Student: A tryptophan sits beside a phenylalanine on one helix of this site. The target is a fungal integrase zinc-binding domain-containing protein, and the binder is a 70-residue minibinder.

Target: MQAAAGGIFPSALTFDTMVRDYLNNLSPKKREKALLSQYMYDNVMAVLHDPNCTSIGTAQFRFWAKKMFSLTSFGEETVIVHDGKPVAVKEQIYEVLTHCHAQASHGGRDKTSAQVRRYYSWIPKEIIARYVRDCPFCQNRRTSNSSNTRMSSSQAFFK

Starting binder: DEAIETFKAEEGPKTYRKVIKDMVEVLKEFGEKEVKELISEMYVPDIDLDDEILDALLKKAKKELKKELQ

Predicted structure:
Amino acid sequence: MQAAAGGIFPSALTFDTMVRDYLNNLSPKKREKALLSQYMYDNVMAVLHDPNCTSIGTAQFRFWAKKMFSLTSFGEETVIVHDGKPVAVKEQIYEVLTHCHAQASHGGRDKTSAQVRRYYSWIPKEIIARYVRDCPFCQNRRTSNSSNTRMSSSQAFFK
Amino acid sequence: DEAIETFKAEEGPKTYRKVIKDMVEVLKEFGEKEVKELISEMYVPDIDLDDEILDALLKKAKKELKKELQ
Repeated sequence: MQAAAGGIFPSALTFDTMVRDYLNNLSPKKREKALLSQYMYDNVMAVLHDPNCTSIGTAQFRFWAKKMFSLTSFGEETVIVHDGKPVAVKEQIYEVLTHCHAQASHGGRDKTSAQVRRYYSWIPKEIIARYVRDCPFCQNRRTSNSSNTRMSSSQAFFK
Repeated sequence: DEAIETFKAEEGPKTYRKVIKDMVEVLKEFGEKEVKELISEMYVPDIDLDDEILDALLKKAKKELKKELQ
């Protein structure tokens, strides 16, 4: 059950800011692979459906796609799997983290990461860590012990 | 090498062996010039492989490749 006003989870805006900051610290080629956009997901899917194709991306891209990923059936859908679990696309990560953090009962980084790792692959551990760091519920629990009256979320937003 | 021992402590010996195996495969397919870039991109969601660690791992992977070719 979500709490009322005061925020129980990071806002979507806060999350978008932390993702942007994370990606900006990576080289351009790493950015494209650290979080799989739907576009990149579709290209990997295409390579895996026709592994002998040479028209999609570079030889390095096709090698990476075939090395890191495989396809499996999940119901009527074919999905991309890495390390035995479906990969998350960039556009779903916020909802996945919100659900998993709730399932961990606002647990710390390690407990939340364990929940995420049970069901999904390809969510950077740094993003999981930042999500927990910026969770208002978790911040408030920490600041209640220290009598801190500043608004911590506005400072995190600055970065 | 201290970089390798730190890497093993942080990521575990199973991950270390996986990365070495993957480096050997990339060396065979694309040669040494492209191995650091491709390997650094393969694990970026969970593992940060800077140049120091990549160079140390590459030395180990080249030894492993020589053993395979003998």

How do they meet?

Tutor: Every structure and outcome here is a model's prediction, plausible but not confirmed by measurement. That pair is the target's Trp64 and Phe63. The binder's second and third helices and adjoining loops cover them, along with target Met68 and several lysines, and reach toward target Trp122 and Lys125. Each design makes substitutions in the parent, the best binder so far.

Student: What happens with Glu25Met and Val44Arg?

Tutor: They are predicted to impair binding severely. In the parent, Glu25 forms a salt bridge with target Lys67, and Val44 nestles among target Leu26, Lys30, Lys33 and Ala34. Methionine removes a favorable charge, while arginine brings a positive one toward lysines. Either could be responsible, and the model cannot place this binder reliably.

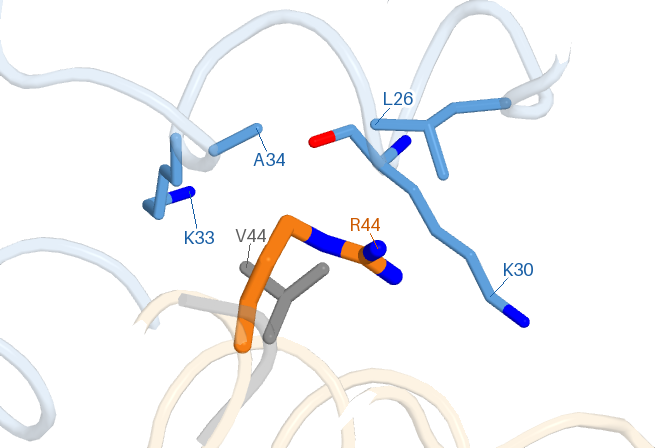
Val44Arg near target Leu26, Lys30, Lys33 and Ala34, with the old side chain gray, the new one orange and target residues blue. Each close-up shows one of several predicted models, with close polar atoms joined by dashes; the text counts only contacts that most of the models share.

Student: And Val26Trp with Val44Trp?

Tutor: This design underperforms badly in silico, with no dependable binding arrangement. The parent's Val26 rests against target Phe63, and its Val44 against target Ala34 and neighbors. Tryptophan keeps both positions hydrophobic, but may be too bulky for one or both.

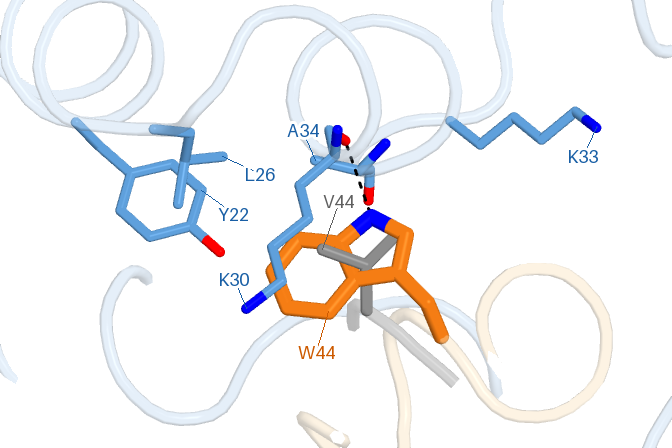
Val44Trp with target Tyr22, Leu26, Lys30, Lys33 and Ala34.

Student: What about Met42Ser and Pro45Ala?

Tutor: They are expected to hurt. Binder Met42 spans target Trp64, Lys67 and Met68, whereas serine reaches only Met68. Alanine keeps the proline's contact with target Trp122, but loses Pro124 and the backbone hydrogen bond to Lys125. Binder Asp46 also lets go of target Arg117 and Lys125, suggesting a loosened loop.

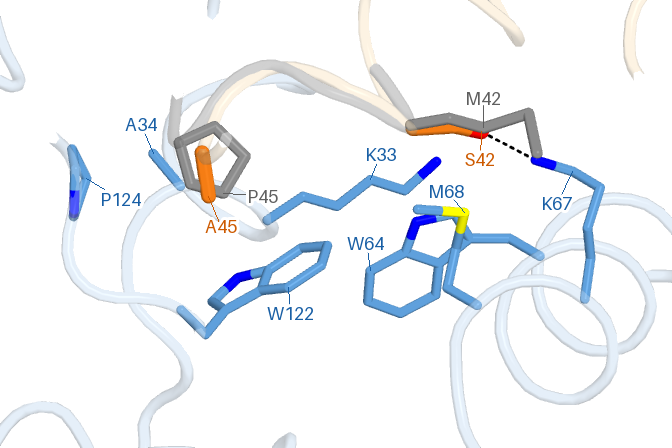
Pro45Ala and Met42Ser with target Trp64, Lys67, Met68, Trp122 and Pro124.

Student: How do Glu25Gln and Phe30Leu fare?

Tutor: The pair is predicted to be harmful. Glutamine trades the salt bridge to target Lys67 for a hydrogen bond and touches Phe63. The binder's Phe30 ring covers target Ala59, Gln60 and Phe63, but leucine retains only Phe63. Lost charge and reduced coverage are both plausible costs.

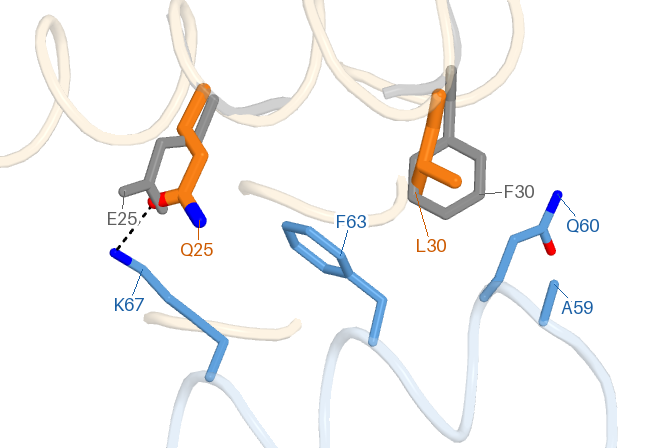
Phe30Leu and Glu25Gln with target Ala59, Gln60, Phe63 and Lys67.

Student: What do Asp22Asn and Glu41Ser do?

Tutor: They are predicted to improve binding, and this design becomes the parent. Asn22 hydrogen-bonds to target Lys67 where aspartate made a salt bridge. Ser41 gives up glutamate's bridge to target Lys33, but lies against Lys33 and Trp64 and gains a backbone hydrogen bond with Trp64. A smaller side chain may let the helix settle closer, though neither substitution can be credited alone.

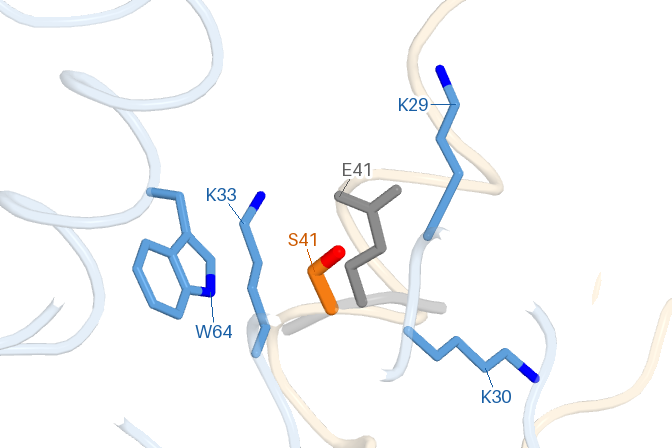
Glu41Ser with target Lys29, Lys30, Lys33 and Trp64.

Student: What about Glu37Tyr with Leu49Tyr?

Tutor: Expect them to hurt considerably. Tyr37 still leans on target Lys29 and hydrogen-bonds to Glu32 and Lys33, but glutamate's salt bridge to Lys29 is gone. Tyr49 makes a backbone hydrogen bond with target Lys30, which leucine only grazes. Binder Asp46 also loses target Arg117, and the new bonds apparently do not compensate.

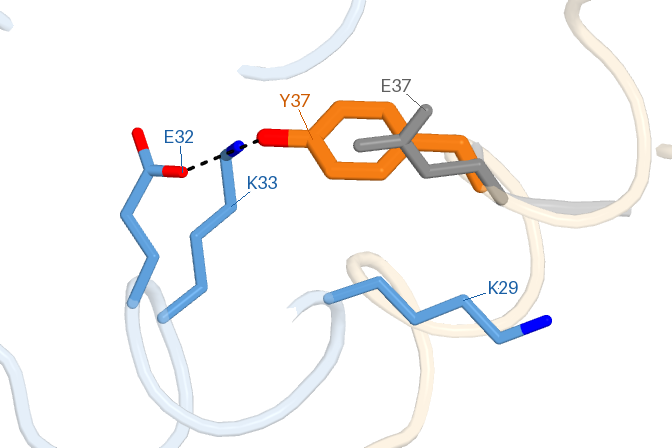
Glu37Tyr with target Lys29, Glu32 and Lys33.

Student: And Glu11Arg with Glu37Phe?

Tutor: The design falls far short of the parent in silico. Glu11 brushes target Lys125, while arginine finds no lasting partner. Phe37 touches target Lys29 without pairing with its charge, and binder Pro45 loses its backbone bond to target Lys125. Both substitutions remove acids near lysines, which may explain the loss.

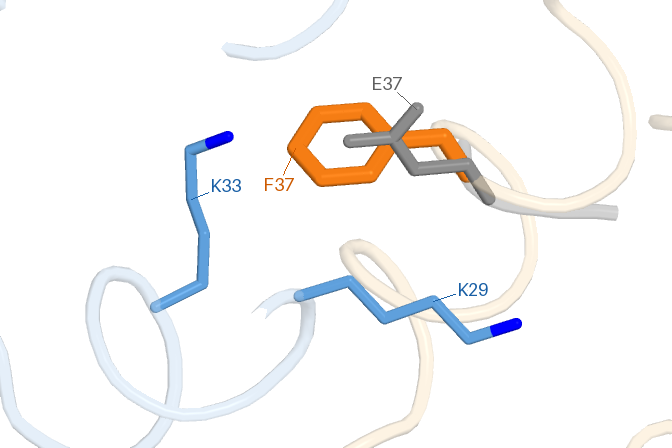
Glu37Phe with target Lys29 and Lys33.

Student: What comes of Glu34Tyr and Ser40Gly?

Tutor: They are predicted to be harmless, with no clear gain, so the parent stays. Tyrosine rests on target Gln60 as glutamate does, and glycine, like serine, only skims target Lys30. Binder Ser41 gains contact with target Lys29 and Lys30 but loses its bond to Trp64, so the changes may cancel.

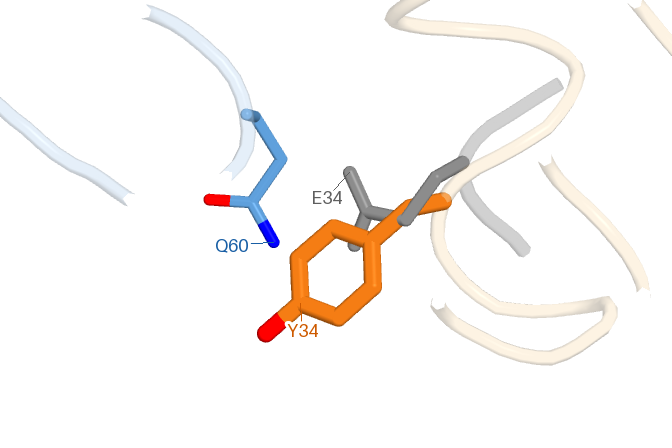
Glu34Tyr with target Gln60.

Student: And Glu34Gly with Glu37Gln?

Tutor: This design underperforms in silico. Gly34 gives up most of the contact with target Gln60 and may weaken its own helix, although the binder's Lys33 gains a backbone hydrogen bond there. Gln37 stays against target Lys29 without the salt bridge. Tyrosine, phenylalanine and glutamine all lose that bridge, hinting that the charge matters.

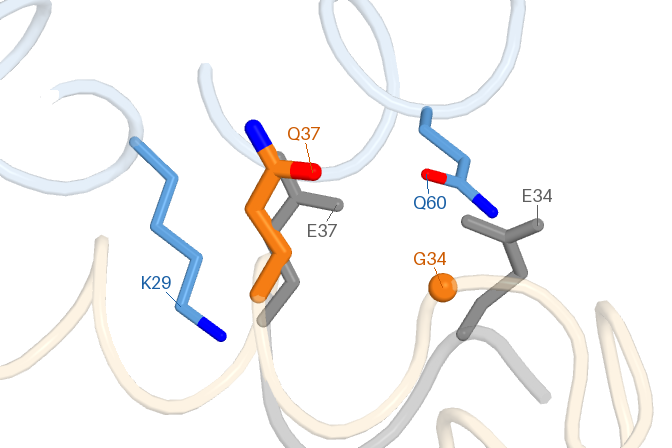
Glu37Gln and Glu34Gly with target Lys29 and Gln60.

Student: What happens with Phe30Asp and Leu49Lys?

Tutor: They are predicted to be very harmful, and no trustworthy complex emerges. Aspartate would put a charge where the binder's ring covers target Ala59, Gln60 and Phe63, a poor exchange on a largely nonpolar patch. Binder Lys49 might also repel target Lys30, which the parent's leucine lightly touches.

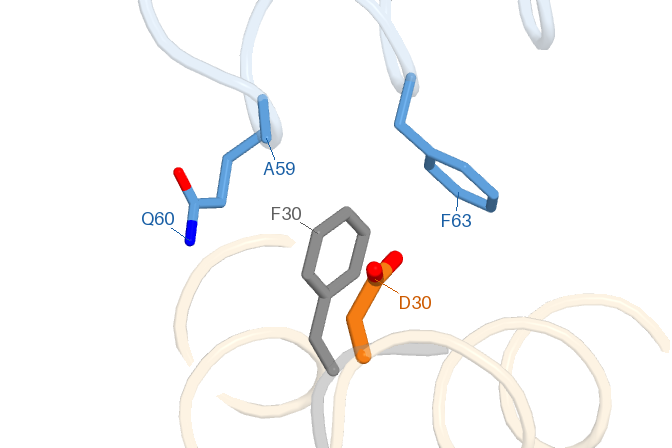
Phe30Asp, with the variant laid onto the parent's pose, beside target Ala59, Gln60 and Phe63.

Student: How about Ser41Leu and Val44Asp?

Tutor: A large drop in binding is predicted. Leucine keeps serine's contact with target Lys33 and the backbone bond with Trp64, but no longer nestles against Trp64. Asp44 leaves valine's place by target Lys30 and Ala34 and merely grazes His82, while binder Pro45 loses its bond to target Lys125. Even with lysines nearby, position 44 seems to want a nonpolar group.

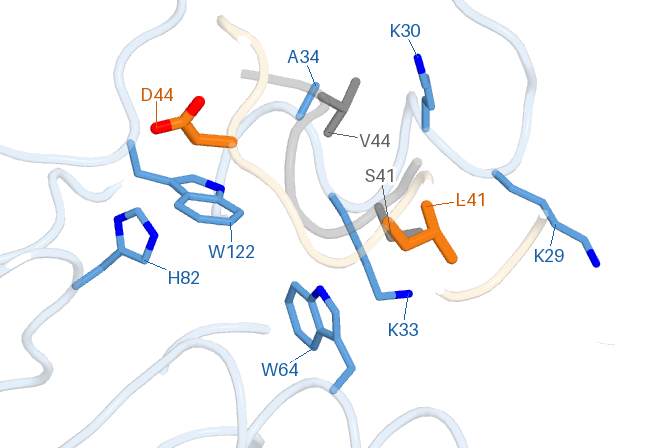
Ser41Leu and Val44Asp with target Lys30, Lys33, Ala34, Trp64 and His82.

Student: And Phe30Tyr with Ser41Gln?

Tutor: These are expected to hurt greatly, and the binder's placement becomes uncertain. Tyrosine adds a hydroxyl to the ring lying on target Ala59, Gln60 and Phe63. Glutamine lengthens the side chain beside target Lys33 and Trp64. Crowding at either spot is possible, but there are no reliable new contacts to confirm it.

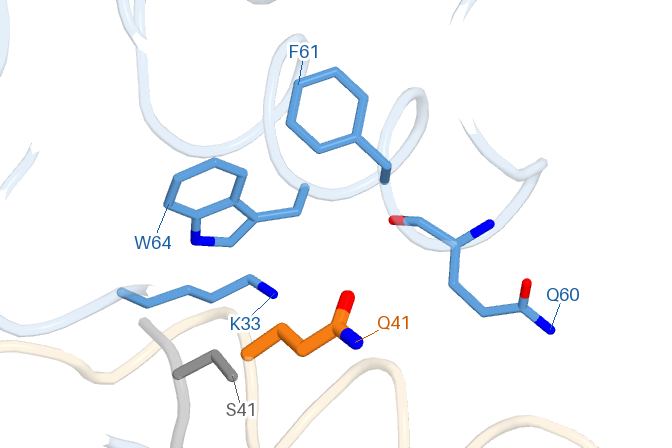
Ser41Gln with target Lys33, Gln60, Phe61 and Trp64.

Student: What about Glu25Asn and Met42Leu?

Tutor: They are predicted to impair binding sharply, leaving no credible docked structure. The parent's Glu25 lies against target Phe63 and pairs with Lys67, whereas asparagine is shorter and neutral. Leucine is hydrophobic, but its branched shape may not meet target Met68 as flexible methionine does.

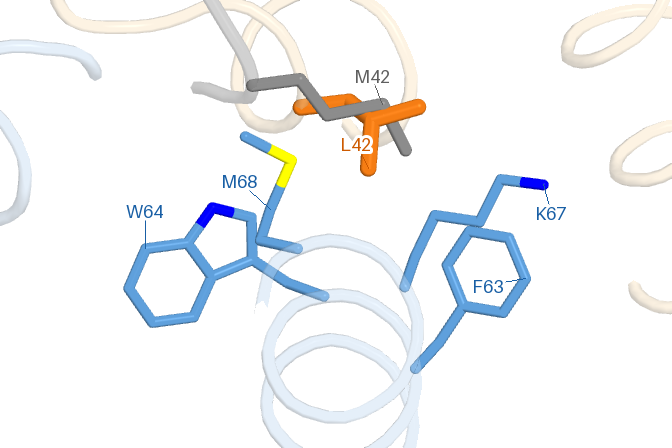
Met42Leu with target Phe63, Trp64, Lys67 and Met68.

Student: How do Val26Ala and Ser40Gly fare?

Tutor: This design outperforms the parent in silico and replaces it. Alanine keeps valine's contact with target Phe63, and Gly40, like serine, hardly reaches target Lys30. Binder Ser41 now lies against target Lys29 and Lys30 and hydrogen-bonds to Lys33, giving up its backbone bond with Trp64. Smaller residues may allow a closer fit. Ser40Gly gives no gain alongside Glu34Tyr, which points toward Ala26 without isolating it.

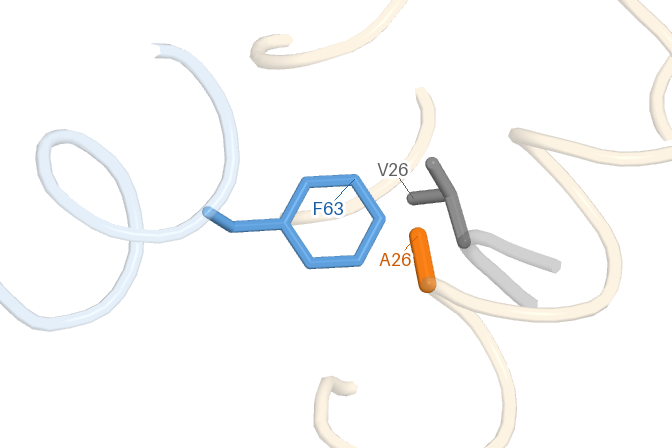
Val26Ala with target Phe63.

Student: What do Glu11Asp and Ala26Met do?

Tutor: They are predicted to do substantial harm. Asp11 loses glutamate's faint contact with target Lys125. Met26 still touches target Phe63, but binder Leu38 and Met42 both lose that ring, and Leu38 also leaves target Gln60. The longer side chain may be pushing its neighbors off the surface.

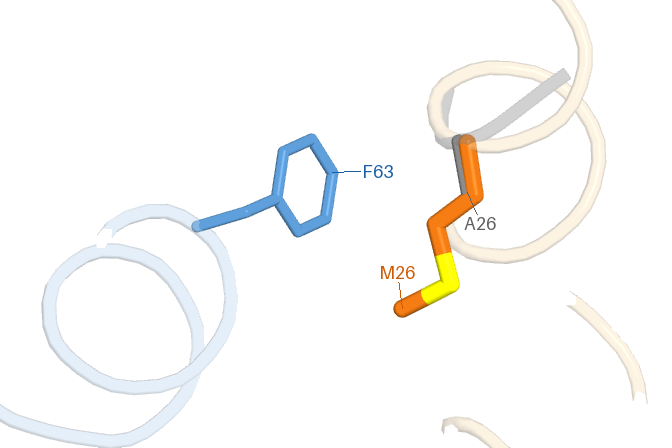
Ala26Met with target Phe63.

Student: And Met42Phe with Asp48Glu?

Tutor: The design underperforms by a wide margin in silico. Methionine touches target Phe63, Trp64 and Met68 in this parent, but the rigid ring keeps only Trp64. Glu48 exchanges aspartate's salt bridge to target Lys30 for a hydrogen bond to Ser27, and binder Ser41 loses its lysine contacts. Keeping hydrophobicity and charge seems insufficient when shape changes.

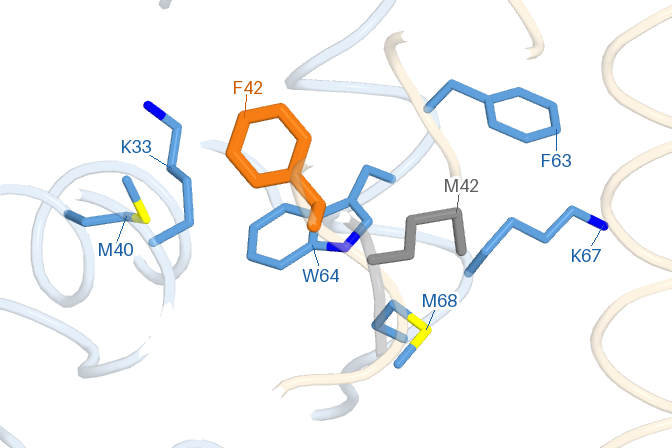
Met42Phe with target Lys33, Phe63, Trp64, Lys67 and Met68.

Student: What about Phe30Ser and Val44Trp?

Tutor: Both together are expected to hurt badly, and the model settles on no convincing complex. Serine removes the ring covering target Ala59, Gln60 and Phe63. Tryptophan probably overfills valine's space beside target Lys30 and Ala34.

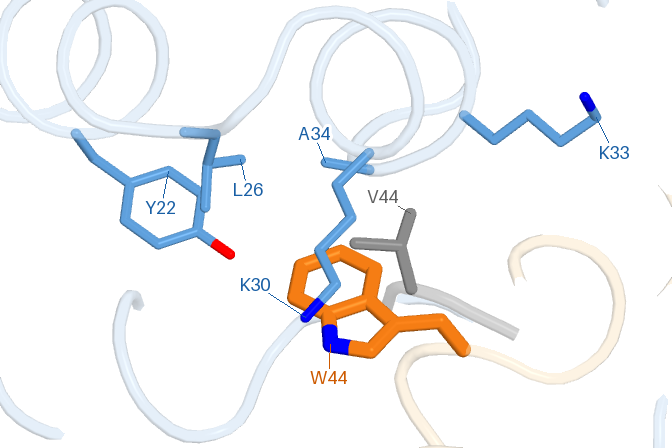
Val44Trp with target Tyr22, Leu26, Lys30, Lys33 and Ala34.

Student: And Ala26Leu with Met42Gln?

Tutor: They are predicted to impair binding heavily, again without a reliable placement. Leucine adds bulk where alanine meets target Phe63. Glutamine has roughly methionine's length, but offers a polar amide to target Phe63, Trp64 and Met68.

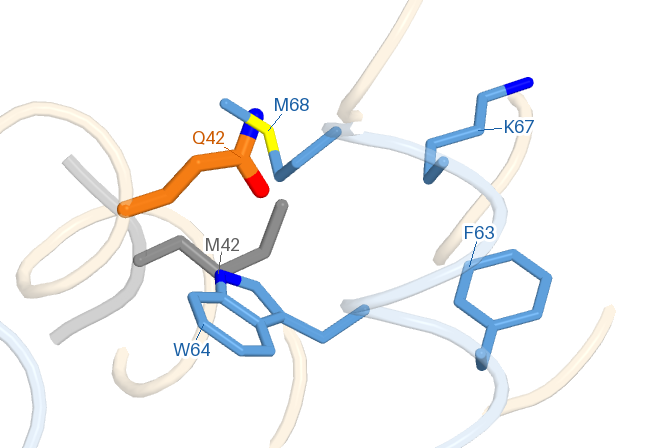
Met42Gln with target Phe63, Trp64, Lys67 and Met68.

Student: Which design is best overall?

Tutor: The one carrying Asp22Asn, Val26Ala, Ser40Gly and Glu41Ser. It far outperforms the starting binder in silico, and its interface is predicted with confidence.

Final binder: DEAIETFKAEEGPKTYRKVIKNMVEALKEFGEKEVKELIGSMYVPDIDLDDEILDALLKKAKKELKKELQ

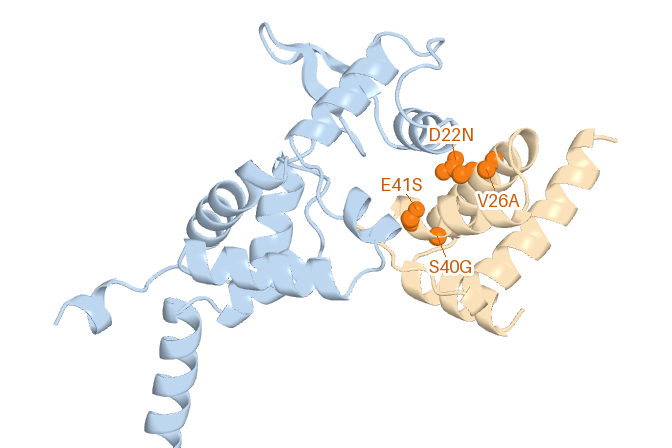
The final complex, with the target pale blue, the binder pale orange and side chains that differ from the start as orange spheres.

Student: So what does this target want from a binder?

Tutor: The predictions favor a nonpolar cluster around target Phe63: phenylalanine at binder position 30, leucine at 38, and a flexible methionine at 42 that also reaches target Trp64 and Met68. In the following loop, they favor a compact Val44 against target Ala34, and Pro45 against target Trp122, with backbone hydrogen bonds from binder Pro45 and Asp46 to target Lys125.

Small residues are favored at binder positions 26 and 41, with glycine tolerated at 40. Acids seem worth keeping at binder positions 25, 37 and 48, near target Lys67, Lys29 and Lys30, though the best design does without the starting salt bridges at 22 and 41.

The predictions argue against bulk at binder positions 26, 41 and 44, charge at 44, and replacing Phe30 or Met42, even with similar residues. Because the substitutions come in pairs, each preference remains an inference.